# Recognition of a TonB C-terminal domain by a nanobody

The target was a TonB C-terminal domain-containing protein from a Deltaproteobacteria bacterium. Its site combined a largely nonpolar patch of strands with a glycine-rich loop and a neighbouring helix.

Target sequence: MVNIGGMKGGELSQALMLYRALVNEKIESNWVLPERFSQEKEDLEAVVVVRARRDGTVFDINFEKKSGDSYFDDSVLKAILKSKPFPPFPDIYSPQEEEIVIRFAPENVRS

Starting nanobody: DVQLQASGGGSVQAGGSLRLSCVASQNISSFLFLGWYRQVPGSQRERVALIVGDFTIYAGSVEGRFTISRDNAKNSIYLQMNNLKPEDSAVYYCRADGRYDYWGQGTQVTVSS

In silico complex, binder last:
Amino acid sequence: MVNIGGMKGGELSQALMLYRALVNEKIESNWVLPERFSQEKEDLEAVVVVRARRDGTVFDINFEKKSGDSYFDDSVLKAILKSKPFPPFPDIYSPQEEEIVIRFAPENVRS
Amino acid sequence: DVQLQASGGGSVQAGGSLRLSCVASQNISSFLFLGWYRQVPGSQRERVALIVGDFTIYAGSVEGRFTISRDNAKNSIYLQMNNLKPEDSAVYYCRADGRYDYWGQGTQVTVSS
């Protein structure tokens, strides 16, 4: 499960909601969880701050919180790397760079 | 249809403290991103503090002085602001961000030297 937030946002929230959905889709489609997480109950969570330019260039990836499991964290980094470049910012969003906070956690398969 | 009501702003002298509160009309436990943002006229809104699940992130300019917290039982988010500086003067907005993105109406904080 991938959750995206932490952007400045403000009054342009509709355009940013669509942008966040596009980034989320790209990352989730590239994220392959290690098989053992389907066999065990895990409270794993990683929080990554990604810095991107408005053209979609990702220029910094920083783990604010590692999960405590190196295989989980490696899968997270691979998903972000495979998702570069990110979609460009909407034209009406004026910042040239942004910090994007991305949370990674194992999803509940069926509940 | 989630409403956030921010309060606790006001005027204070530099070095003082304020505690901002944000009360949600519904359960906040389902929101993975809860935060406080601030904006001065003519500038972009900036992230001050963010709760991501059980983890917190602070802007560098407020780290060590501000503390964000939540009380799920009261559907509330708080920002304890200590050792306030004139540059902390702004309108402060709470945010609950999940499937949908909700913002409070803002509360003015003014710090005089």

Residues are numbered sequentially along each chain, not by an antibody convention. All structures and binding outcomes were computed, and none was measured. Each mutant was made from the best design so far, the baseline, and compared with it. Mutations always refer to the nanobody.

Mutant 1. L32I in CDR1 was combined with D97W and D101T in CDR3. L32 had packed on target N3, D97 had formed a salt bridge with target R20, and D101 had grazed target S13. The predicted binding call was a large loss. No reliable pose emerged. Trading a carboxylate for a bulky indole beside R20 may have been costly, but the mutations could not be judged separately.

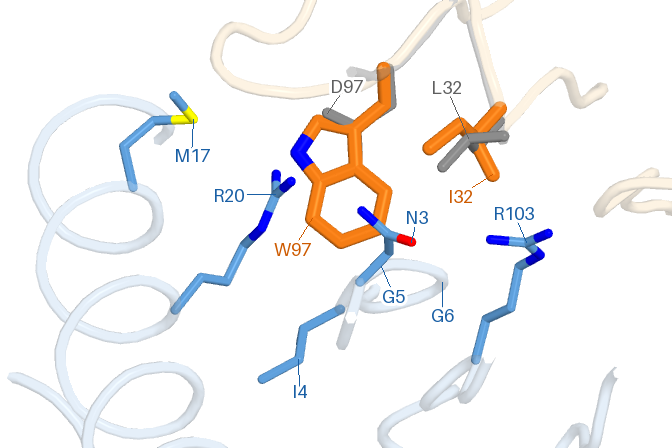
D97W and L32I near target N3 and R20, with old side chains gray, new ones orange and target residues blue. Here and below, any dashes link polar atoms that lie close in one sampled model; some don't hold up in repeat predictions, and the text doesn't count them.

Mutant 2. L32Y was joined by L50M and F55Y in CDR2. L32 had touched target N3, L50 had lain against target V101, and F55 had covered target V47, E64 and K65. The mutations rendered the binder far less potent in the prediction, and its placement was uncertain. Each added length or bulk at an existing contact, so crowding was a possible cause.

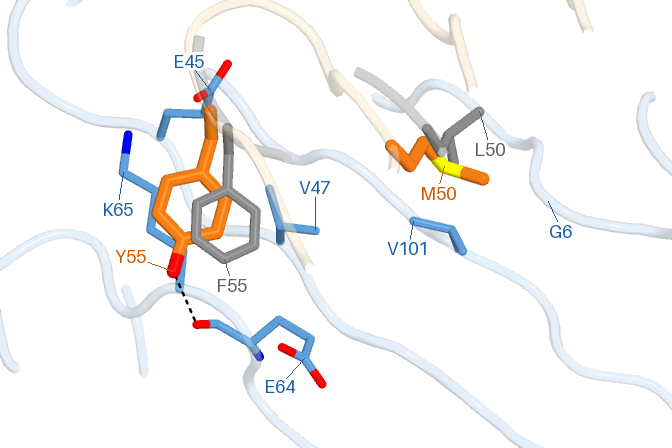
F55Y and L50M with target V47, E64, K65 and V101.

Mutant 3. R95H altered a CDR3 arginine that had hydrogen-bonded to the backbone of target M7 while lying near the like charge of target R20. The variant was expected to bind much more weakly than the baseline, and no dependable complex was obtained. Histidine is shorter and mostly neutral. Reaching the loop backbone apparently mattered more than relieving any repulsion.

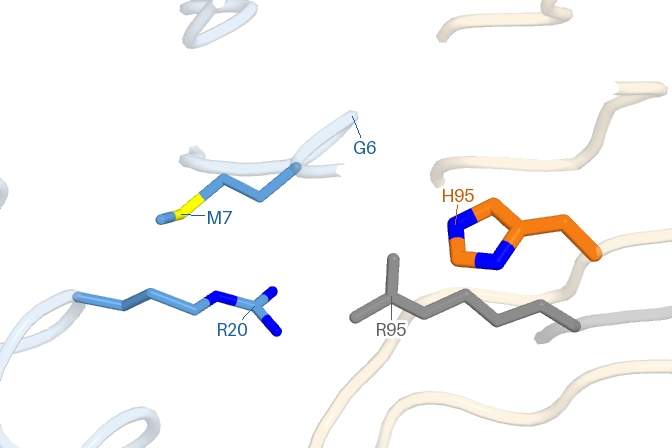
R95H beside target G6, M7 and R20.

Mutant 4. D101Q replaced the aspartate that had only brushed target S13. The computed call was a loss, with the pose left in doubt. So faint a contact did not explain the result, although a short, acidic side chain may have suited the surroundings of target K8 and R20.

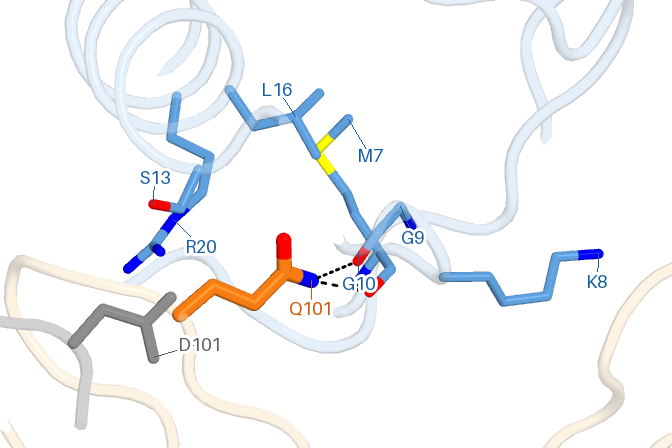
D101Q near target K8, S13 and R20.

Mutant 5. F33M, V52I and Y100R changed all three CDRs. F33 had rested on target N3, I4, G5 and V101, V52 had packed on target R103, and Y100 had had no steady partner. Together they made the binder much less potent as modelled, with no settled pose. Flexible methionine may have replaced the flat ring poorly, though the other mutations could also have contributed.

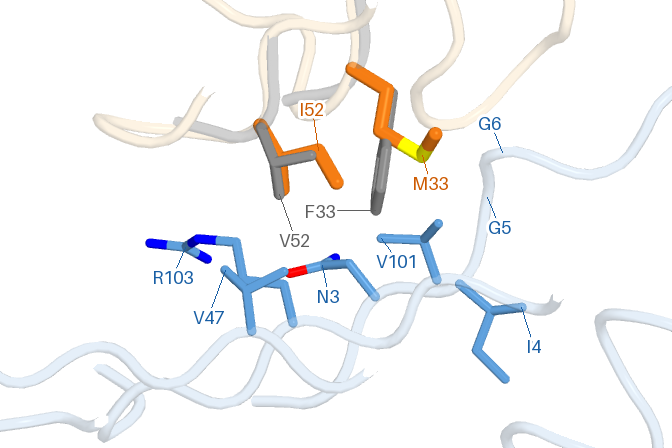
F33M and V52I with target N3, G5, V101 and R103.

Mutant 6. I57F exchanged a CDR2 isoleucine that had packed on target V101. Binding was predicted to be far weaker than that of the baseline, and the nanobody could not be placed reliably. Both residues are hydrophobic, so the likely difficulty was shape: a rigid ring needs more room than a compact, branched chain.

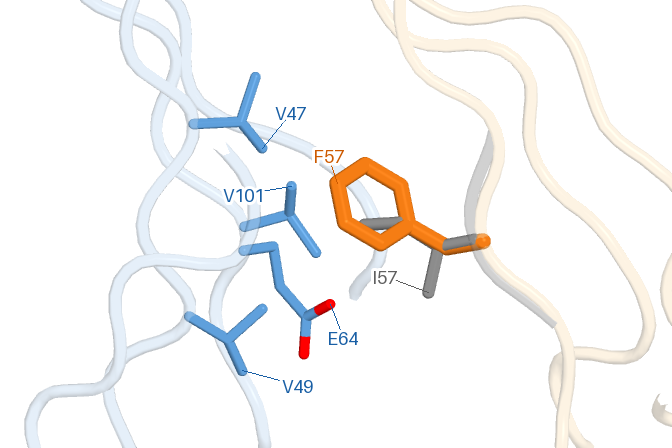
I57F among target V47, V49, E64 and V101.

Mutant 7. F33Q came with T56L in CDR2 and R99S in CDR3. F33 had spanned target N3 to G5 and V101, T56 had made no lasting contact, and R99 had grazed target M17. The predicted call was a heavy loss, without a credible pose. Suspicion fell on the polar amide at position 33, since the other positions had contributed little contact.

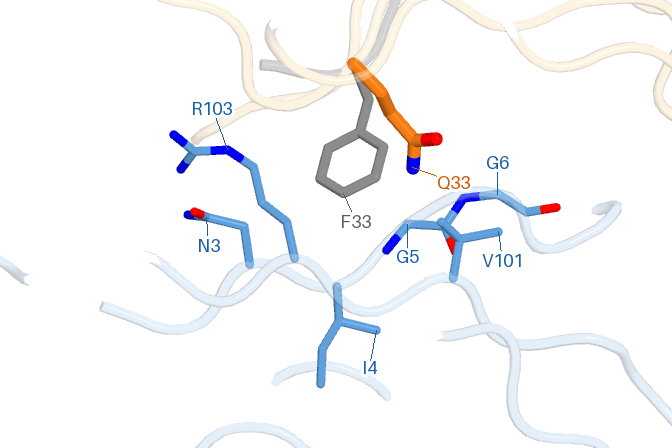
F33Q facing target N3, I4, G5 and V101.

Mutant 8. F33S alone changed the residue lying across target N3, I4, G5 and V101. It rendered the binder far less potent in the calculation, and no trustworthy complex formed. Glycine leaves a strand's backbone exposed, offering a flat surface to an aromatic ring. Serine was probably too small and polar to cover it and the adjacent valine.

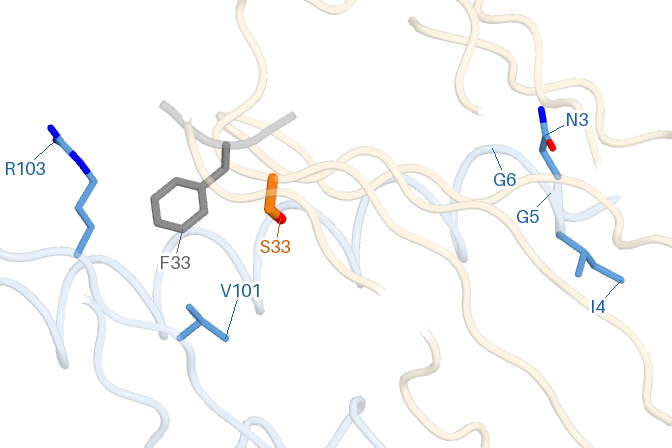
F33S opposite target N3, I4, G5 and V101.

Mutant 9. G53K and T56I in CDR2 accompanied R99D. Neither G53 nor T56 had held a steady contact, and R99 had scarcely reached target M17. The variant was expected to bind much more weakly than the baseline, and its pose was unresolved. The old contacts offered no explanation, but the charge reversal at 99 or altered loop conformations may have played a part.

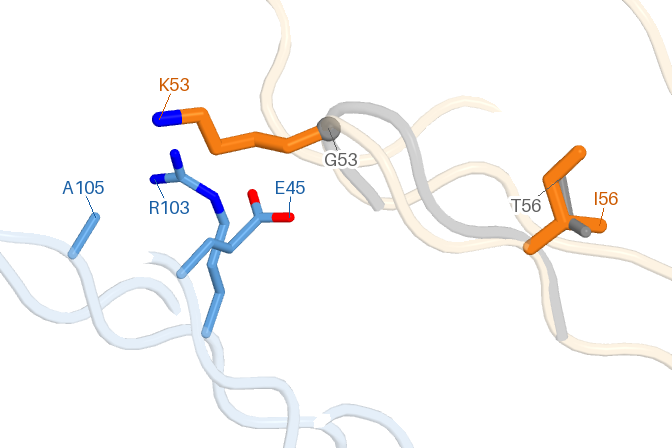
G53K and T56I near target E45 and R103.

Mutant 10. F33Q, V52I and R99S were combined. F33 had covered target N3 to G5 and V101, V52 had met target R103, and R99 had lightly touched target M17. The computed call was a large loss, with no convincing placement. This agreed with a need for the ring at 33, but left the individual effects of V52I and R99S unknown.

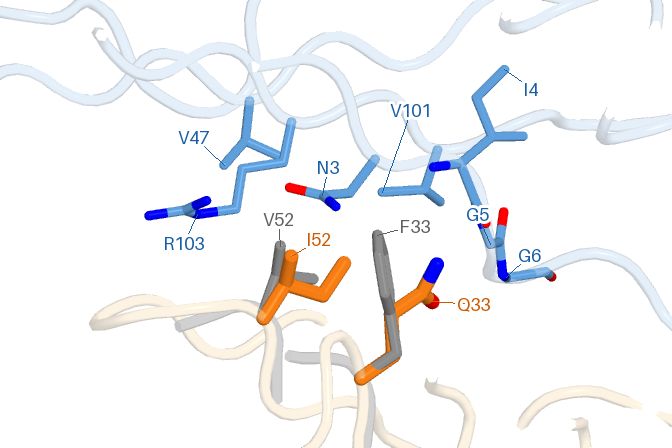
F33Q and V52I with target N3, G5, V101 and R103.

Mutant 11. L32I alone rearranged the side chain that had packed on target N3. It rendered the binder more potent in the prediction and became the baseline. I32 still packed on N3, while binder I57 lost its contact with target V101, so the contacts did not account for the gain. Branching nearer the backbone may have steadied CDR1 beside F33. The result also pointed to D97W, D101T or both as the liability in mutant 1.

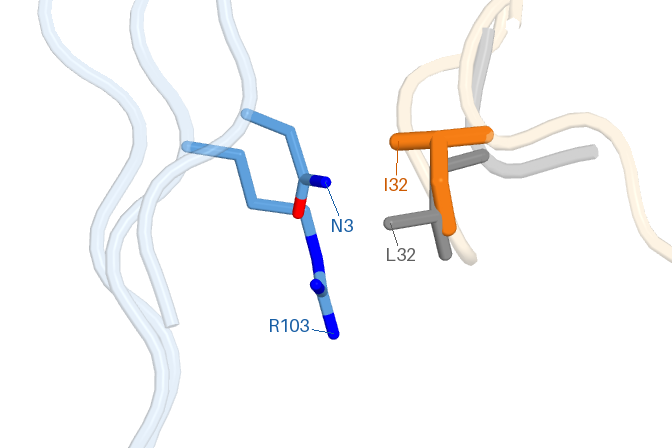
L32I beside target N3 and R103.

Mutant 12. I32V, G53K and Y100F were introduced together. In the new baseline, I32 had packed on target N3, G53 had grazed target E45 and R103, and Y100 had rested on target M17. The variant was predicted to bind more strongly than the baseline, and all three mutations were carried forward. V32 and F100 kept their predecessors' partners, K53 packed on target R103, and framework W103 gained contact with target G9. Lysine's hydrocarbon stem can lie along an arginine despite their like charges, and phenylalanine suits nonpolar methionine, but no single mutation could be credited. G53K was evidently tolerable in this setting, unlike the combination in mutant 9.

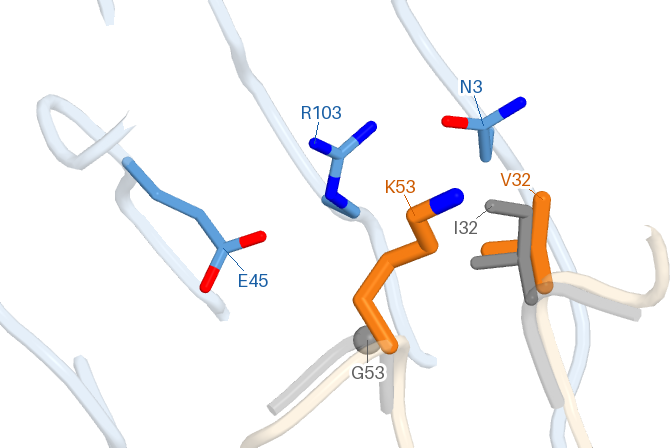
I32V and G53K with target N3, E45 and R103.

Mutant 13. F33V substituted a branched aliphatic residue for the ring on target N3, I4, G5 and V101. The predicted call was a large loss, and no reliable pose remained. Taken with F33S, this suggested that hydrophobicity was insufficient without the breadth of phenylalanine.

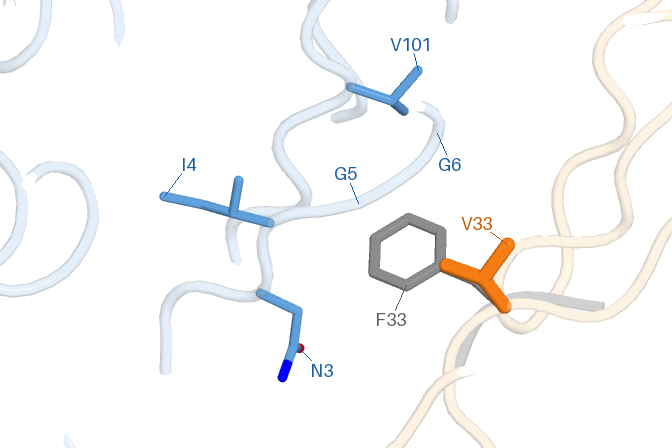
F33V facing target N3, I4, G5 and V101.

Mutant 14. G98I, F100Q and D101N all lay in CDR3. G98 had brushed target R20, F100 had packed on target M17, and D101 had by now formed a hydrogen bond to target S13. The set left the binder far less potent as modelled, and its position uncertain. Lost glycine flexibility, poorer nonpolar packing and the missing negative charge were all plausible causes.

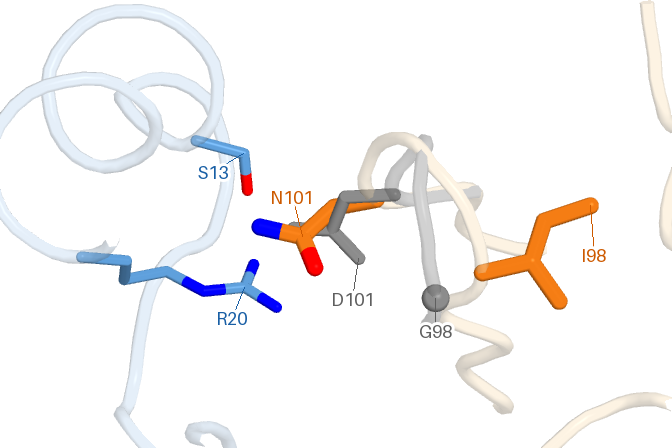
G98I and D101N near target S13 and R20.

Mutant 15. K53E, R95Q and D97Y changed three charged residues. K53 had lain against target R103, R95 had bonded to the backbone of target M7, and D97 had paired with target R20. Binding was expected to fall far below that of the baseline, and no dependable pose was found. Any attraction between E53 and target R103 apparently failed to offset the changes in CDR3.

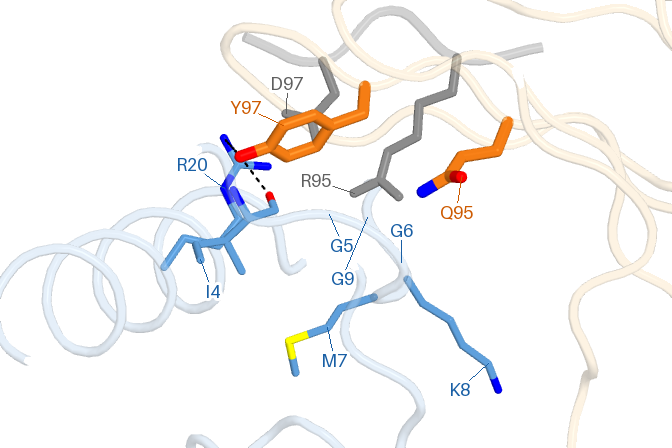
D97Y and R95Q with target G6, M7 and R20.

Mutant 16. L50V was combined with D97G and G98M. L50 had packed on target V101, D97 had formed the salt bridge to target R20, and G98 had barely reached that arginine. The computed call was a heavy loss, with the complex poorly defined. Valine may have fallen short of V101, and glycine could not supply the ion pair, but their shares were not separable.

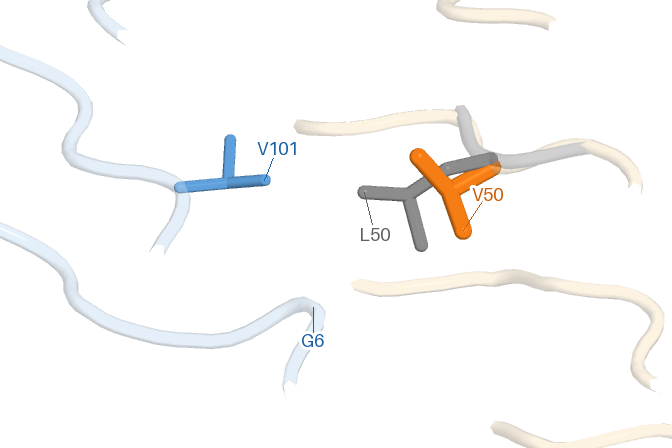
L50V near target G6 and V101.

Mutant 17. V32P, F33N and D97N altered the residues touching, respectively, target N3, the patch around target G5 and V101, and target R20. They rendered the binder much less potent in the prediction, with no secure pose. Proline may have distorted CDR1, while the asparagines removed both an aromatic face and a complementary charge.

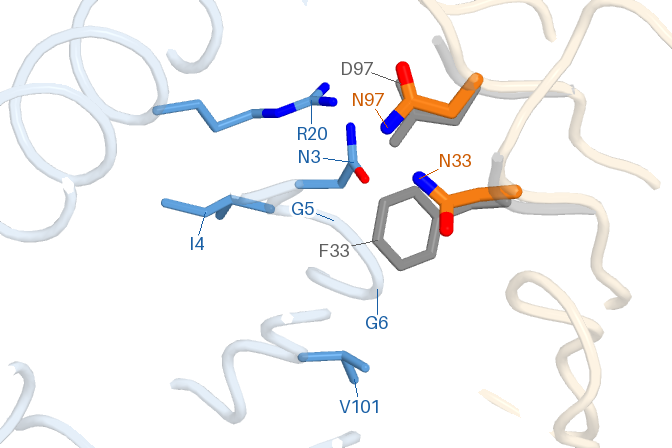
F33N and D97N with target N3, G5, R20 and V101.

Mutant 18. F33Y, R95I and D97Q were made together. F33 had covered target N3 to G5 and V101, R95 had bonded to the target M7 backbone, and D97 had paired with target R20. The variant was predicted to bind far more weakly than the baseline, and the pose shifted. Y33 packed on target M1, N3 and V101 and hydrogen-bonded to the backbone of M1, V101 and R103. Q97 bonded to target N3, which I95 only grazed. Binder Q44 gained a bond to the target E97 backbone, and binder D101 took over the salt bridge with R20. However, framework Y37 and R47 lost their hold on target M7 and G6, respectively. The new bonds seemingly could not compensate for releasing the glycine-rich loop.

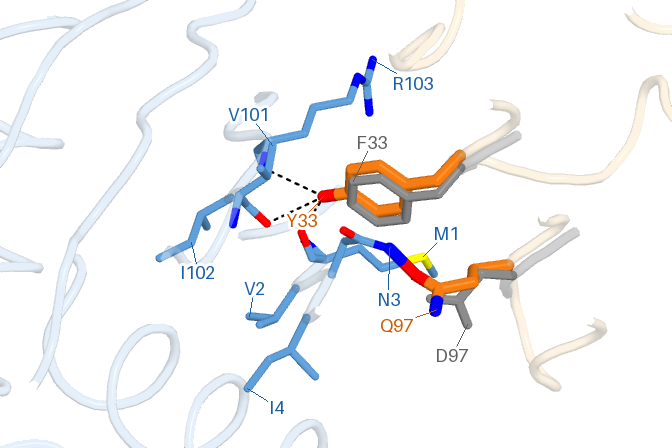
F33Y and D97Q with target M1, N3, V101 and R103.

The best design overall was mutant 12, which differed from the start by L32V, G53K and Y100F. It had a confidently modelled interface and was predicted to bind far better than the starting nanobody.

Final sequence: DVQLQASGGGSVQAGGSLRLSCVASQNISSFVFLGWYRQVPGSQRERVALIVKDFTIYAGSVEGRFTISRDNAKNSIYLQMNNLKPEDSAVYYCRADGRFDYWGQGTQVTVSS

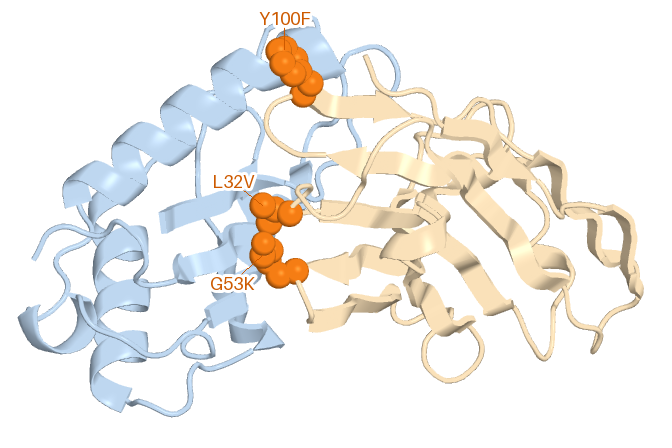
The final complex, with the target pale blue, the nanobody pale orange and the side chains that differ from the start as orange spheres.

On the target's strands, the predictions favored phenylalanine at binder position 33 over target G5 and V101, with a compact, branched residue at 32 against target N3. CDR2 extended this packing through L50 on target V101, V52 and K53 on target R103, F55 across target V47, E64 and K65, and I57 on target E64.

At the glycine-rich loop, the favored design offered hydrogen bonds to the backbone from binder R95, Y37 and R47, the last also pairing with target E99. At the helix, it set binder D97 against target R20, F100 against M17, and D101 and W103 against S13.

Single mutations argued against a small side chain at 33, histidine at 95, phenylalanine at 57 and glutamine at 101. Every mutant lacking D97 also fared much worse, though always with other mutations present. Overall, the predictions favored keeping the aromatic contact, the backbone bonds and the acidic residues facing the helix, while making modest adjustments around them.